The target is a DUF5519 family protein from Gammaproteobacteria.

Target sequence: MAKLRKKLITELEKISGVDIHLWRPDRDFMVIDYKGKEIAHFHGNNEIDIRLSPEFVKKEGLVQAPNRIGHLNRKNGGTWLVCRFTRESHLAEVKRLVNVAIELR

Starting antibody Fv, numbered sequentially along each chain: VH: QVQLQQPGAELVKPGTSMKLSCKASGYTFTEYDMHWVKQRPGQGLEWIGMIIPKYDDIKYNENFKSKATLTVDKSSSTAYMQFSSLTSEDSAVYYCVREYYDKELKISVMAYWGQGTTLTVSS VL: DIVLTQSPASLAVSLGQRATISCRASESLLYRGKNYLHWYQQKPGQPPKLLIFRASTLQSGIPVRFSGSGSRTDFTLTINPVEADDVATYYCHQSFKGPSTFGSGTKLEIK

Co-folded model of the target and the binder:
Amino acid sequence: MAKLRKKLITELEKISGVDIHLWRPDRDFMVIDYKGKEIAHFHGNNEIDIRLSPEFVKKEGLVQAPNRIGHLNRKNGGTWLVCRFTRESHLAEVKRLVNVAIELR
Amino acid sequence: QVQLQQPGAELVKPGTSMKLSCKASGYTFTEYDMHWVKQRPGQGLEWIGMIIPKYDDIKYNENFKSKATLTVDKSSSTAYMQFSSLTSEDSAVYYCVREYYDKELKISVMAYWGQGTTLTVSS
Amino acid sequence: DIVLTQSPASLAVSLGQRATISCRASESLLYRGKNYLHWYQQKPGQPPKLLIFRASTLQSGIPVRFSGSGSRTDFTLTINPVEADDVATYYCHQSFKGPSTFGSGTKLEIK
């Protein structure tokens, strides 16, 4: 469980402009910033919420057909994708989505 | 100006349930986290848990998970703590506390305290 | 859970003298160059009041006679000089790991 999150963090920290840190350490709340702005955050060891855009959500049809590892947060206008990663095979898609969030910046 | 309004005192019987309120004003309710803290008479402070309105998330001290349920009503800017089955050990002052948050200093700290509700559980 | 051990439990200090209060954490509170240890003052009938955050940063509006020092596991609150208004109980608090925890308090009195 913590092994997958640690591996993902190690890989994402290599991206220029990405900073990953505990925002509120007392609850293990870890955020991913790109050039000073939050693009994602972890909920525990196996969930990552990724900030997309209304345009991307519409273009990819995510309201009608959830991503294979995640679903839109039904609150807050639906631009945050809630992803679970419980296997190493999930990490490639998480990394792709984080790069999408970077490109949407 | 940040204000957290709590009832001053509540007297209840053991075995009942009770809901304490904390009405927030002077800021945008959903932009800041709020904590709940217990203080028994003449004793120290215990962190109960917190509400993270931005992410619709709640964190609990494990010791309080079976005793208390934290909720919010965003439309009224009010946080609640619901007790299950009160005992004399629940008699205490209960504070709601809003965080002070500074992105550049990278800090979140409990800074804005309500006046507290004195809960007395008496047979 | 991180345990915070405060000493002494009570302290009597003459007006104008220095008061020193210790807080020891059961594990390091240092993360990315910052110590997640905070100090509060509580007077009878009042909620706690934040004095110092991140070990040594003085909260706005707090007199400079309050200072904090230390790192990792050993932290100190210093009040110098002590004034009559400082009669209170002082708590340390950590926000590094959940559940966040408080020290047991140090009661300051004027002798």
């Amino acid at each position: 469980m913590a092994k997958l999150r640690k591996k993902l963090i190690t890989e994402l920290e290599k991206i220029s402009g990405v900073d990953i840190h505990l925002w509120r350490p007392d609850r293990d709340f870890m955020v991913i910033d790109y050039k000073g702005k939050e693009i994602a955050h972890f909920h525990g060891n196996n969930e990552i919420d990724i900030r997309l855009s209304p345009e991307f959500v519409k273009k990819e049809g995510l309201v009608q057909a959830p991503n294979r590892i995640g679903h839109l947060n039904r609150k807050n206008g639906g631009t945050w994708l809630v992803c679970r990663f419980t296997r190493e095979s999930h990490l490639a898609e998480v990394k792709r989505l984080v790069n999408v969030a970077i490109e949407l910046r | 100006q940040v204000q957290l309004q709590q009832p001053g005192a509540e007297l209840v019987k053991p075995g009942t349930s009770m809901k304490l309120s904390c009405k927030a004003s002077g800021y945008t309710f959903t932009e800041y986290d709020m904590h709940w803290v217990k203080q028994r008479p003449g004793q120290g402070l215990e962190w109960i848990g917190m509400i993270i309105p931005k992410y619709d998330d709640i964190k609990y001290n494990e010791n309080f998970k079976s005793k208390a349920t934290l909720t919010v009503d965003k439309s009224s800017s009010t946080a609640y703590m619901q007790f299950s089955s009160l005992t004399s050990e629940d008699s205490a002052v209960y504070y709601c506390v809003r965080e002070y948050y500074d992105k550049e200093l990278k800090i979140s700290v409990m800074a804005y305290w309500g006046q507290g509700t004195t809960l007395t559980v008496s047979s | 859970d991180i345990v915070l051990t405060q000493s002494p439990a009570s302290l009597a200090v003459s007006l104008g003298q220095r008061a020193t209060i210790s807080c020891r954490a059961s594990e390091s509170l240092l993360y990315r160059g910052k110590n997640y240890l905070h100090w509060y003052q509580q007077k009878p009938g009042q909620p706690p009041k934040l004095l110092i955050f991140r070990a040594s940063t003085l909260q706005s509006g707090i007199p400079v006679r309050f200072s904090g020092s230390g790192s990792r596991t050993d932290f100190t609150l210093t009040i110098n000089p002590v004034e009559a208004d400082d009669v209170a109980t002082y708590y340390c608090h950590q926000s590094f790991k959940g559940p966040s925890t408080f020290g047991s308090g140090t009661k300051l009195e004027i002798k």

All structures and binding effects described here are computed, and none has been measured.

## Design 1

What happens with heavy I52W in CDR-H2 and light S95N in CDR-L3? The starting antibody has no reliable modelled placement on the target, so neither old residue has a known partner.

The design ranks lower, and the start remains the current lead. The placement is still uncertain, leaving no contacts to explain the drop.

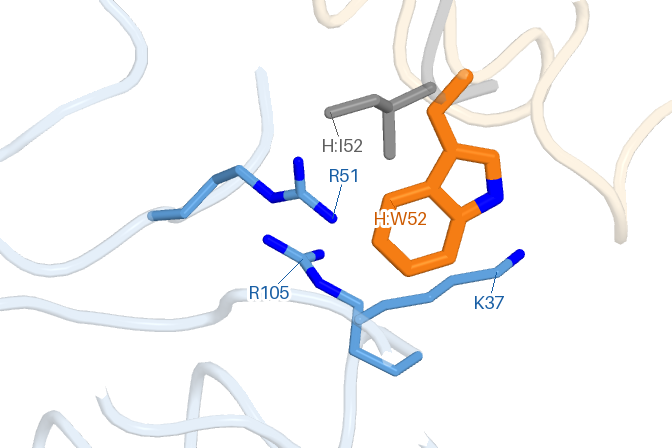
Heavy I52W near target K37, R51 and R105, with the old binder overlaid on the new pose (old side chain gray, new orange, target residues blue). Dashes in these pictures mark polar contacts in a single prediction; the description keeps to bonds found in a majority of the models.

## Design 2

How does the start respond to heavy K59L, light Y31I and light G98N, which remove a charge, an aromatic ring and a flexible glycine? None of these positions has an established contact.

The combination is predicted to impair binding. No dependable pose emerges, and the three effects cannot be separated.

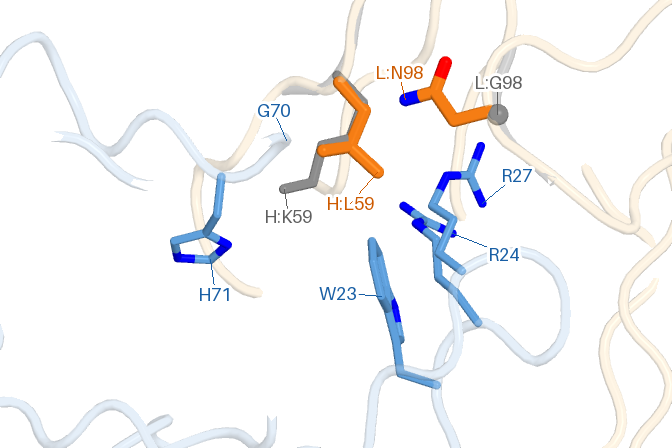
Heavy K59L and light G98N, overlaid near target W23, R24, R27, G70 and H71.

## Design 3

What if CDR-H3 gains a ring through heavy S108Y while CDR-L3 loses one through light F96L? What the old residues touch is unknown.

The modelled interaction gets weaker. With the docking unresolved, the cause stays open.

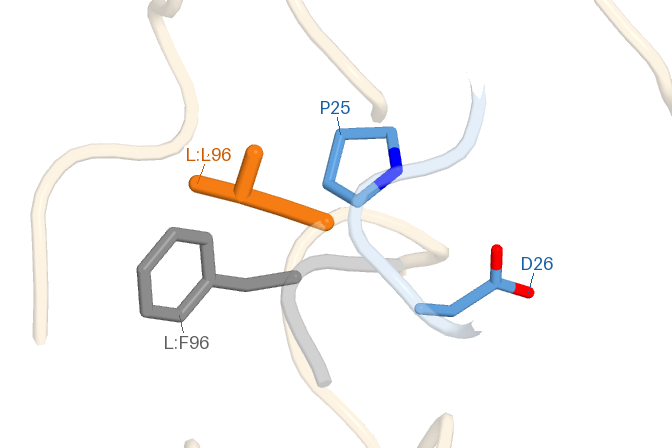
Light F96L beside target P25 and D26.

## Design 4

What does light S95Y do alone? It swaps a small serine with no assigned partner for a large aromatic side chain.

This design ranks lower. The tyrosine is responsible, but without a trustworthy pose its effect has no structural explanation.

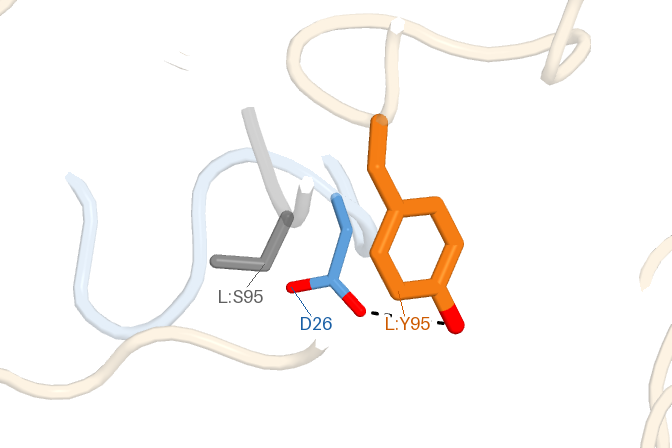
Light S95Y with target D26.

## Design 5

How does heavy E99W fare? It replaces an acid at the base of CDR-H3, whose contacts are undetermined, with a bulky, neutral ring system.

The edit is predicted to impair binding, and the placement stays unclear. Either the lost charge or the added bulk could matter.

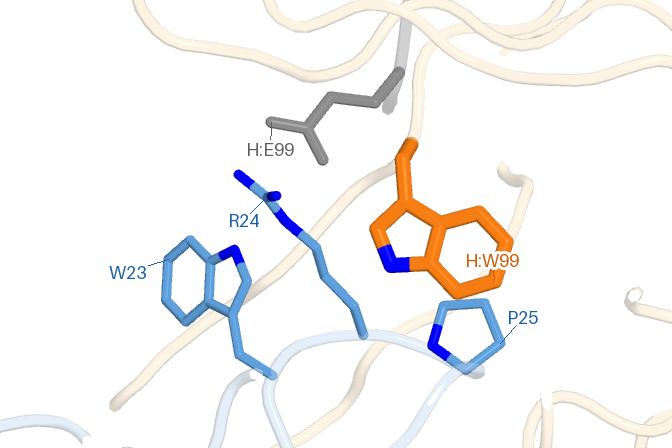
Heavy E99W near target W23, R24 and P25.

## Design 6

What comes of two conservative CDR-H2 edits, heavy I52V and heavy D57E? One shortens a hydrophobic side chain and the other lengthens an acid, neither with a known partner.

The pair ranks lower. It yields no credible pose from which to read a reason.

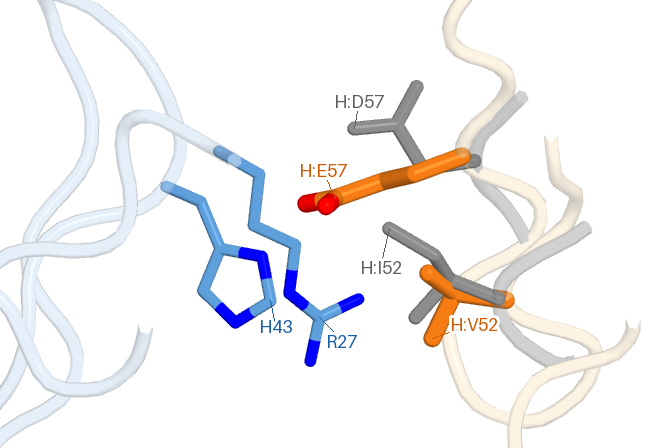
Heavy D57E and I52V, overlaid near target R27 and H43.

## Design 7

What follows from heavy E99F, heavy Y101Q and light S95T? CDR-H3 gains one ring and loses another along with a charge, and CDR-L3 gains a methyl group. The original contacts are undefined.

The modelled interaction weakens, again without a settled pose. Both designs that make heavy E99 aromatic have lost ground, though here the other edits may contribute.

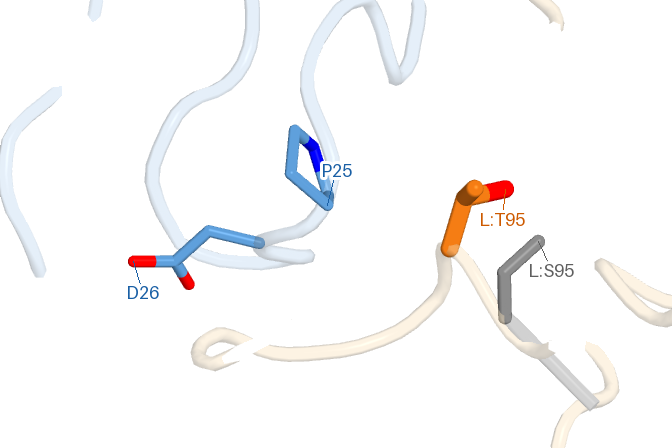
Light S95T beside target P25 and D26.

## Design 8

Where do heavy Y101K and light Y36P take the design? Two tyrosines without assigned partners give way to a positive charge and a backbone-restricting proline.

Together they are predicted to impair binding. The arrangement remains too uncertain to say which matters.

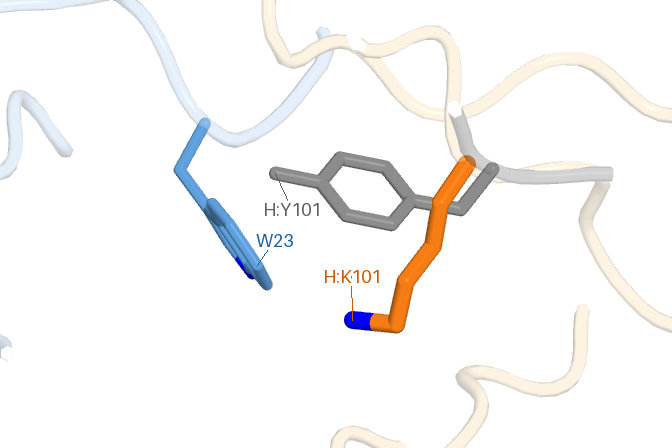
Heavy Y101K, overlaid near target W23.

## Design 9

What about heavy I52R, heavy Y101H and light Y31N? All three put more polar side chains at positions whose contacts are unknown.

The design ranks below the start, which is still the current lead. No firm interface appears to account for the result.

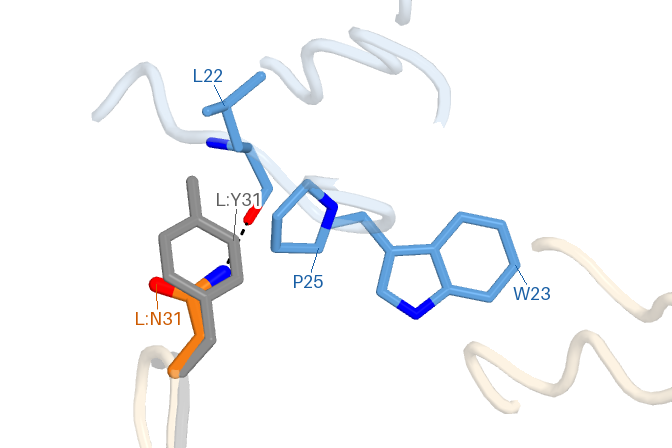
Light Y31N, overlaid near target L22, W23 and P25.

## Design 10

What do heavy M50Y in CDR-H2 and heavy K103Y in CDR-H3 do? Two flexible side chains with no established contacts become tyrosines.

The modelled interaction gets stronger, and this design becomes the current lead, now with a well-defined pose. Heavy Y50 lies against target R27 and hydrogen-bonds to it, while heavy Y103 rests on target W23. Tyrosine plausibly suits both places, since its ring can cover an arginine or tryptophan and its hydroxyl can form hydrogen bonds. Neither edit can be credited alone.

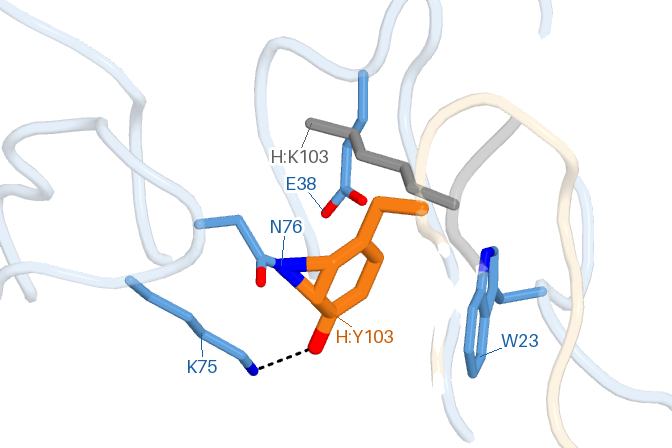
Heavy K103Y, overlaid near target W23, E38, K75 and N76.

## Design 11

What happens when heavy E99D keeps the charge but shortens the side chain by one carbon? In the current lead, heavy E99 forms salt bridges with target R24 and R27.

The design ranks far lower and loses its defined pose. Aspartate probably cannot reach the arginines as glutamate does. Together with the earlier aromatic replacements, this suggests that both charge and length matter here.

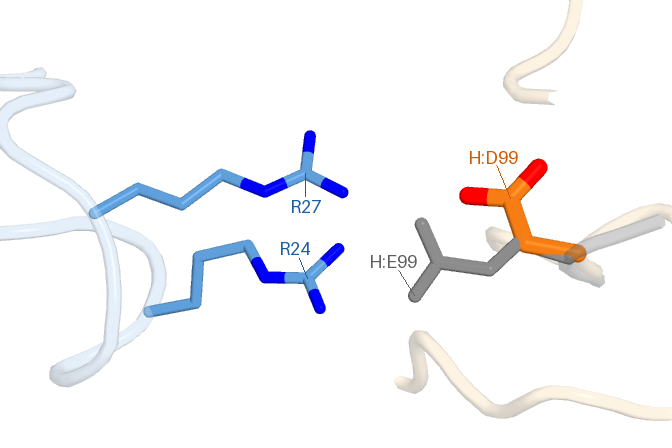
Heavy E99D laid onto the earlier pose, with target R24 and R27.

## Design 12

How does CDR-L1 take light Y31F and light R32I? Light Y31 hydrogen-bonds to the backbone of target L22 and sits against L22 and P25. Light R32 forms a salt bridge with target D19 and leans on H21.

The edits are predicted to impair binding severely, and the placement becomes unreliable. Phenylalanine lacks the hydroxyl and isoleucine lacks the charge, so the loop likely loses its polar anchors, though their separate worth is unknown.

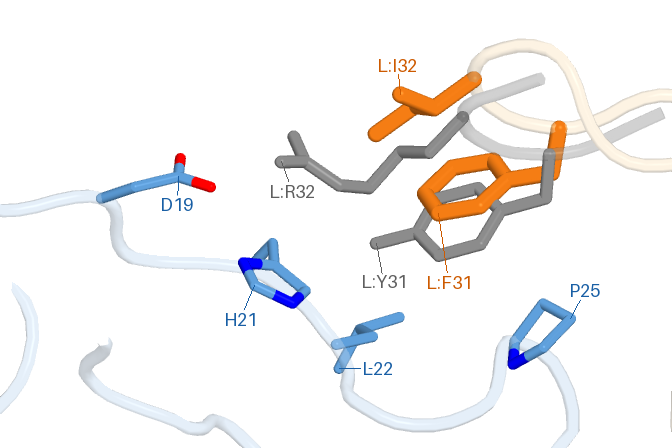
Light Y31F and R32I laid onto the earlier pose, with target D19, H21, L22 and P25.

## Design 13

What is the effect of heavy D57S? This CDR-H2 aspartate makes no consistent contact with the target.

The modelled interaction gets much stronger, making this the current lead. The serine has no lasting contact either, but heavy Y103 now presses against target E38 and hydrogen-bonds to it. Removing the charge or trimming the side chain may let the loops settle differently. The contacts do not show how that would happen.

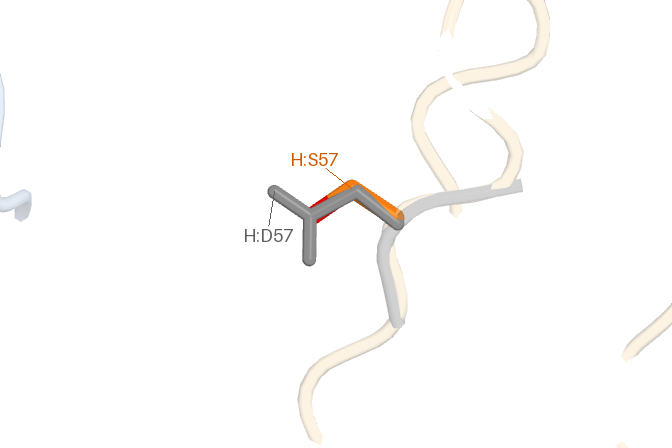
Heavy D57S, overlaid on the new pose, with no target residue close enough to draw.

## Design 14

What if heavy Y103G and light F96S replace two rings with very small residues? Heavy Y103 touches target W23, F29 and E38, with a hydrogen bond to E38, and light F96 covers target P25.

The design ranks far lower, and no convincing pose survives. Glycine and serine probably leave these surfaces uncovered, although the loss cannot be divided between them.

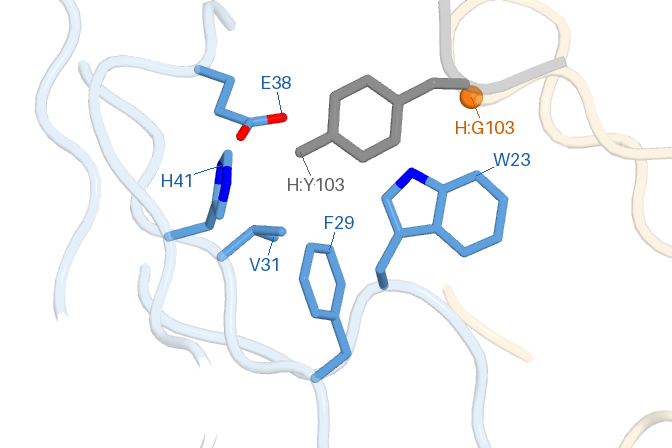
Heavy Y103G laid onto the earlier pose, with target W23, F29, V31, E38 and H41.

## Design 15

How do heavy H35Q, light K97S and light G98L play out? Heavy H35, in CDR-H1, only grazes target R27, and both CDR-L3 residues just brush target D26.

The set is predicted to improve binding and becomes the current lead. Heavy Q35 and light S97 stay marginal, while light L98 now packs against D26. That added surface may explain the gain, but no design isolates it. The improvement comes even though heavy E99 loses its salt bridge to target R27.

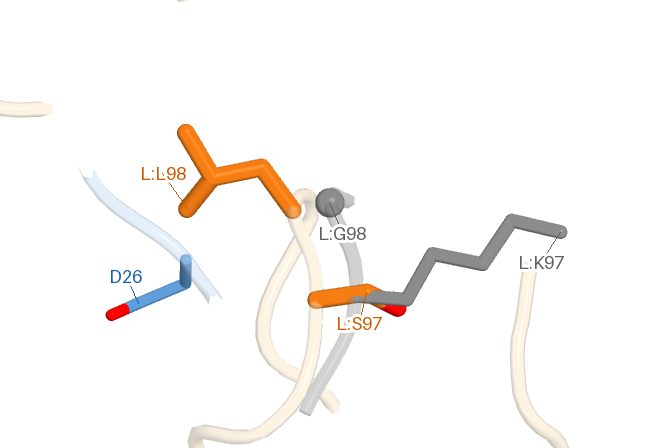
Light G98L and K97S beside target D26.

## Design 16

What results from heavy Y50M, which restores the original methionine, together with heavy Y103E? Heavy Y50 lies against target R27. Heavy Y103 contacts target W23, F29, E38 and R74, hydrogen-bonding to E38 and R74 and, through a backbone bond, to W23.

The modelled interaction gets much weaker. Heavy M50 still rests on R27, and heavy E99 regains its salt bridge there. Heavy E103 gives up the tyrosine's contacts, instead touching target G70 and hydrogen-bonding to the backbone of H71, with its charge close to target E38. Lost aromatic packing and repulsion between the acids are likely causes, though the methionine may contribute.

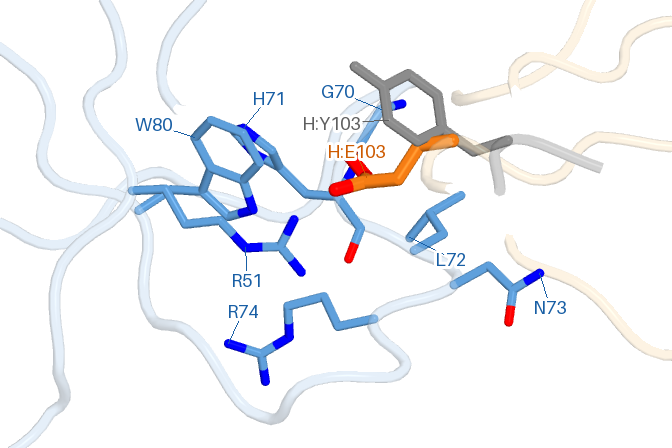
Heavy Y103E among target R51, G70, H71, L72, N73, R74 and W80.

## Design 17

How does the current lead respond to heavy Y55I and light Y36K? Heavy Y55 makes only glancing contact with target R68, while light Y36 sits against target P25.

The pair is predicted to impair binding sharply, and the pose is no longer dependable. A charged, flexible lysine is probably a poor substitute for a ring against proline, but the heavy-chain edit cannot be excluded.

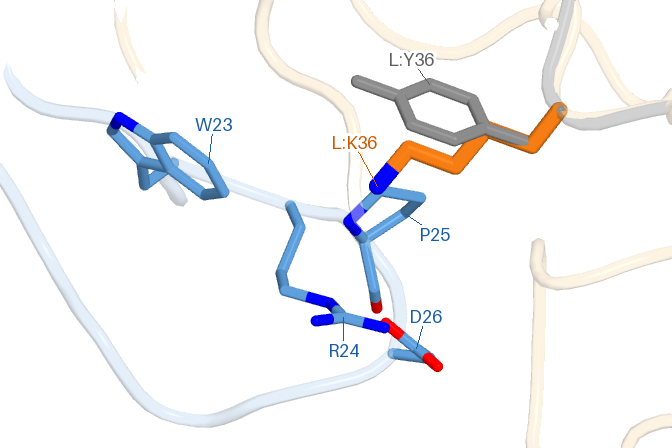
Light Y36K laid onto the earlier pose, with target W23, R24, P25 and D26.

## What the target wants

Design 15 is the best overall, ranking far above the start with a confidently predicted interface. It carries heavy H35Q, M50Y, D57S and K103Y, and light K97S and G98L.

Its sequence: VH: QVQLQQPGAELVKPGTSMKLSCKASGYTFTEYDMQWVKQRPGQGLEWIGYIIPKYDSIKYNENFKSKATLTVDKSSSTAYMQFSSLTSEDSAVYYCVREYYDYELKISVMAYWGQGTTLTVSS VL: DIVLTQSPASLAVSLGQRATISCRASESLLYRGKNYLHWYQQKPGQPPKLLIFRASTLQSGIPVRFSGSGSRTDFTLTINPVEADDVATYYCHQSFSLPSTFGSGTKLEIK

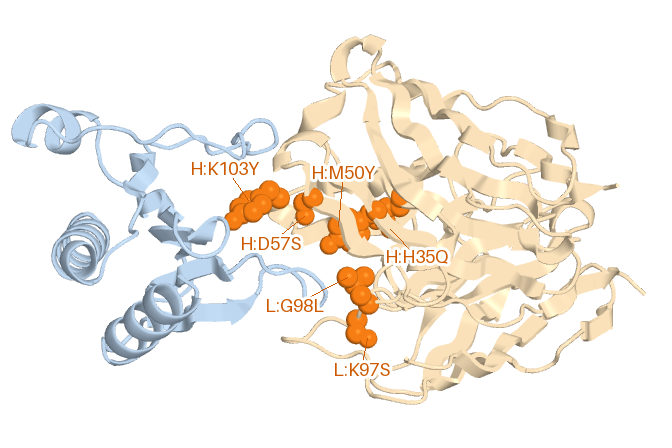
The final complex, with the target pale blue, the binder pale orange and side chains changed from the start as orange spheres.

The predictions favor a binder that surrounds the target loop from W23 to R27, largely with aromatic side chains. Heavy Y101, Y103, K106 and S108 pack around target W23, and tyrosine at heavy 103 also reaches target F29, E38 and R74. Light Y31, Y36 and F96 enclose target P25. Heavy Y50 lies against target R27, and light L98 against target D26.

They also favor well-placed polar partners. Glutamate at heavy 99 pairs with target R24, which also hydrogen-bonds to heavy S108, and aspartate at heavy 33 pairs with target R27. The light Y31 hydroxyl is available to the backbone of target L22, and light R32 engages target D19 and H21. Outside the direct contacts, serine is preferred to aspartate at heavy 57.

The clearest edit to avoid is shortening heavy E99 or making it aromatic. On the evidence of combined edits, the predictions also disfavor an acid at heavy 103 near target E38, stripping the rings from around W23 and P25, and removing the polar groups of light Y31 and R32.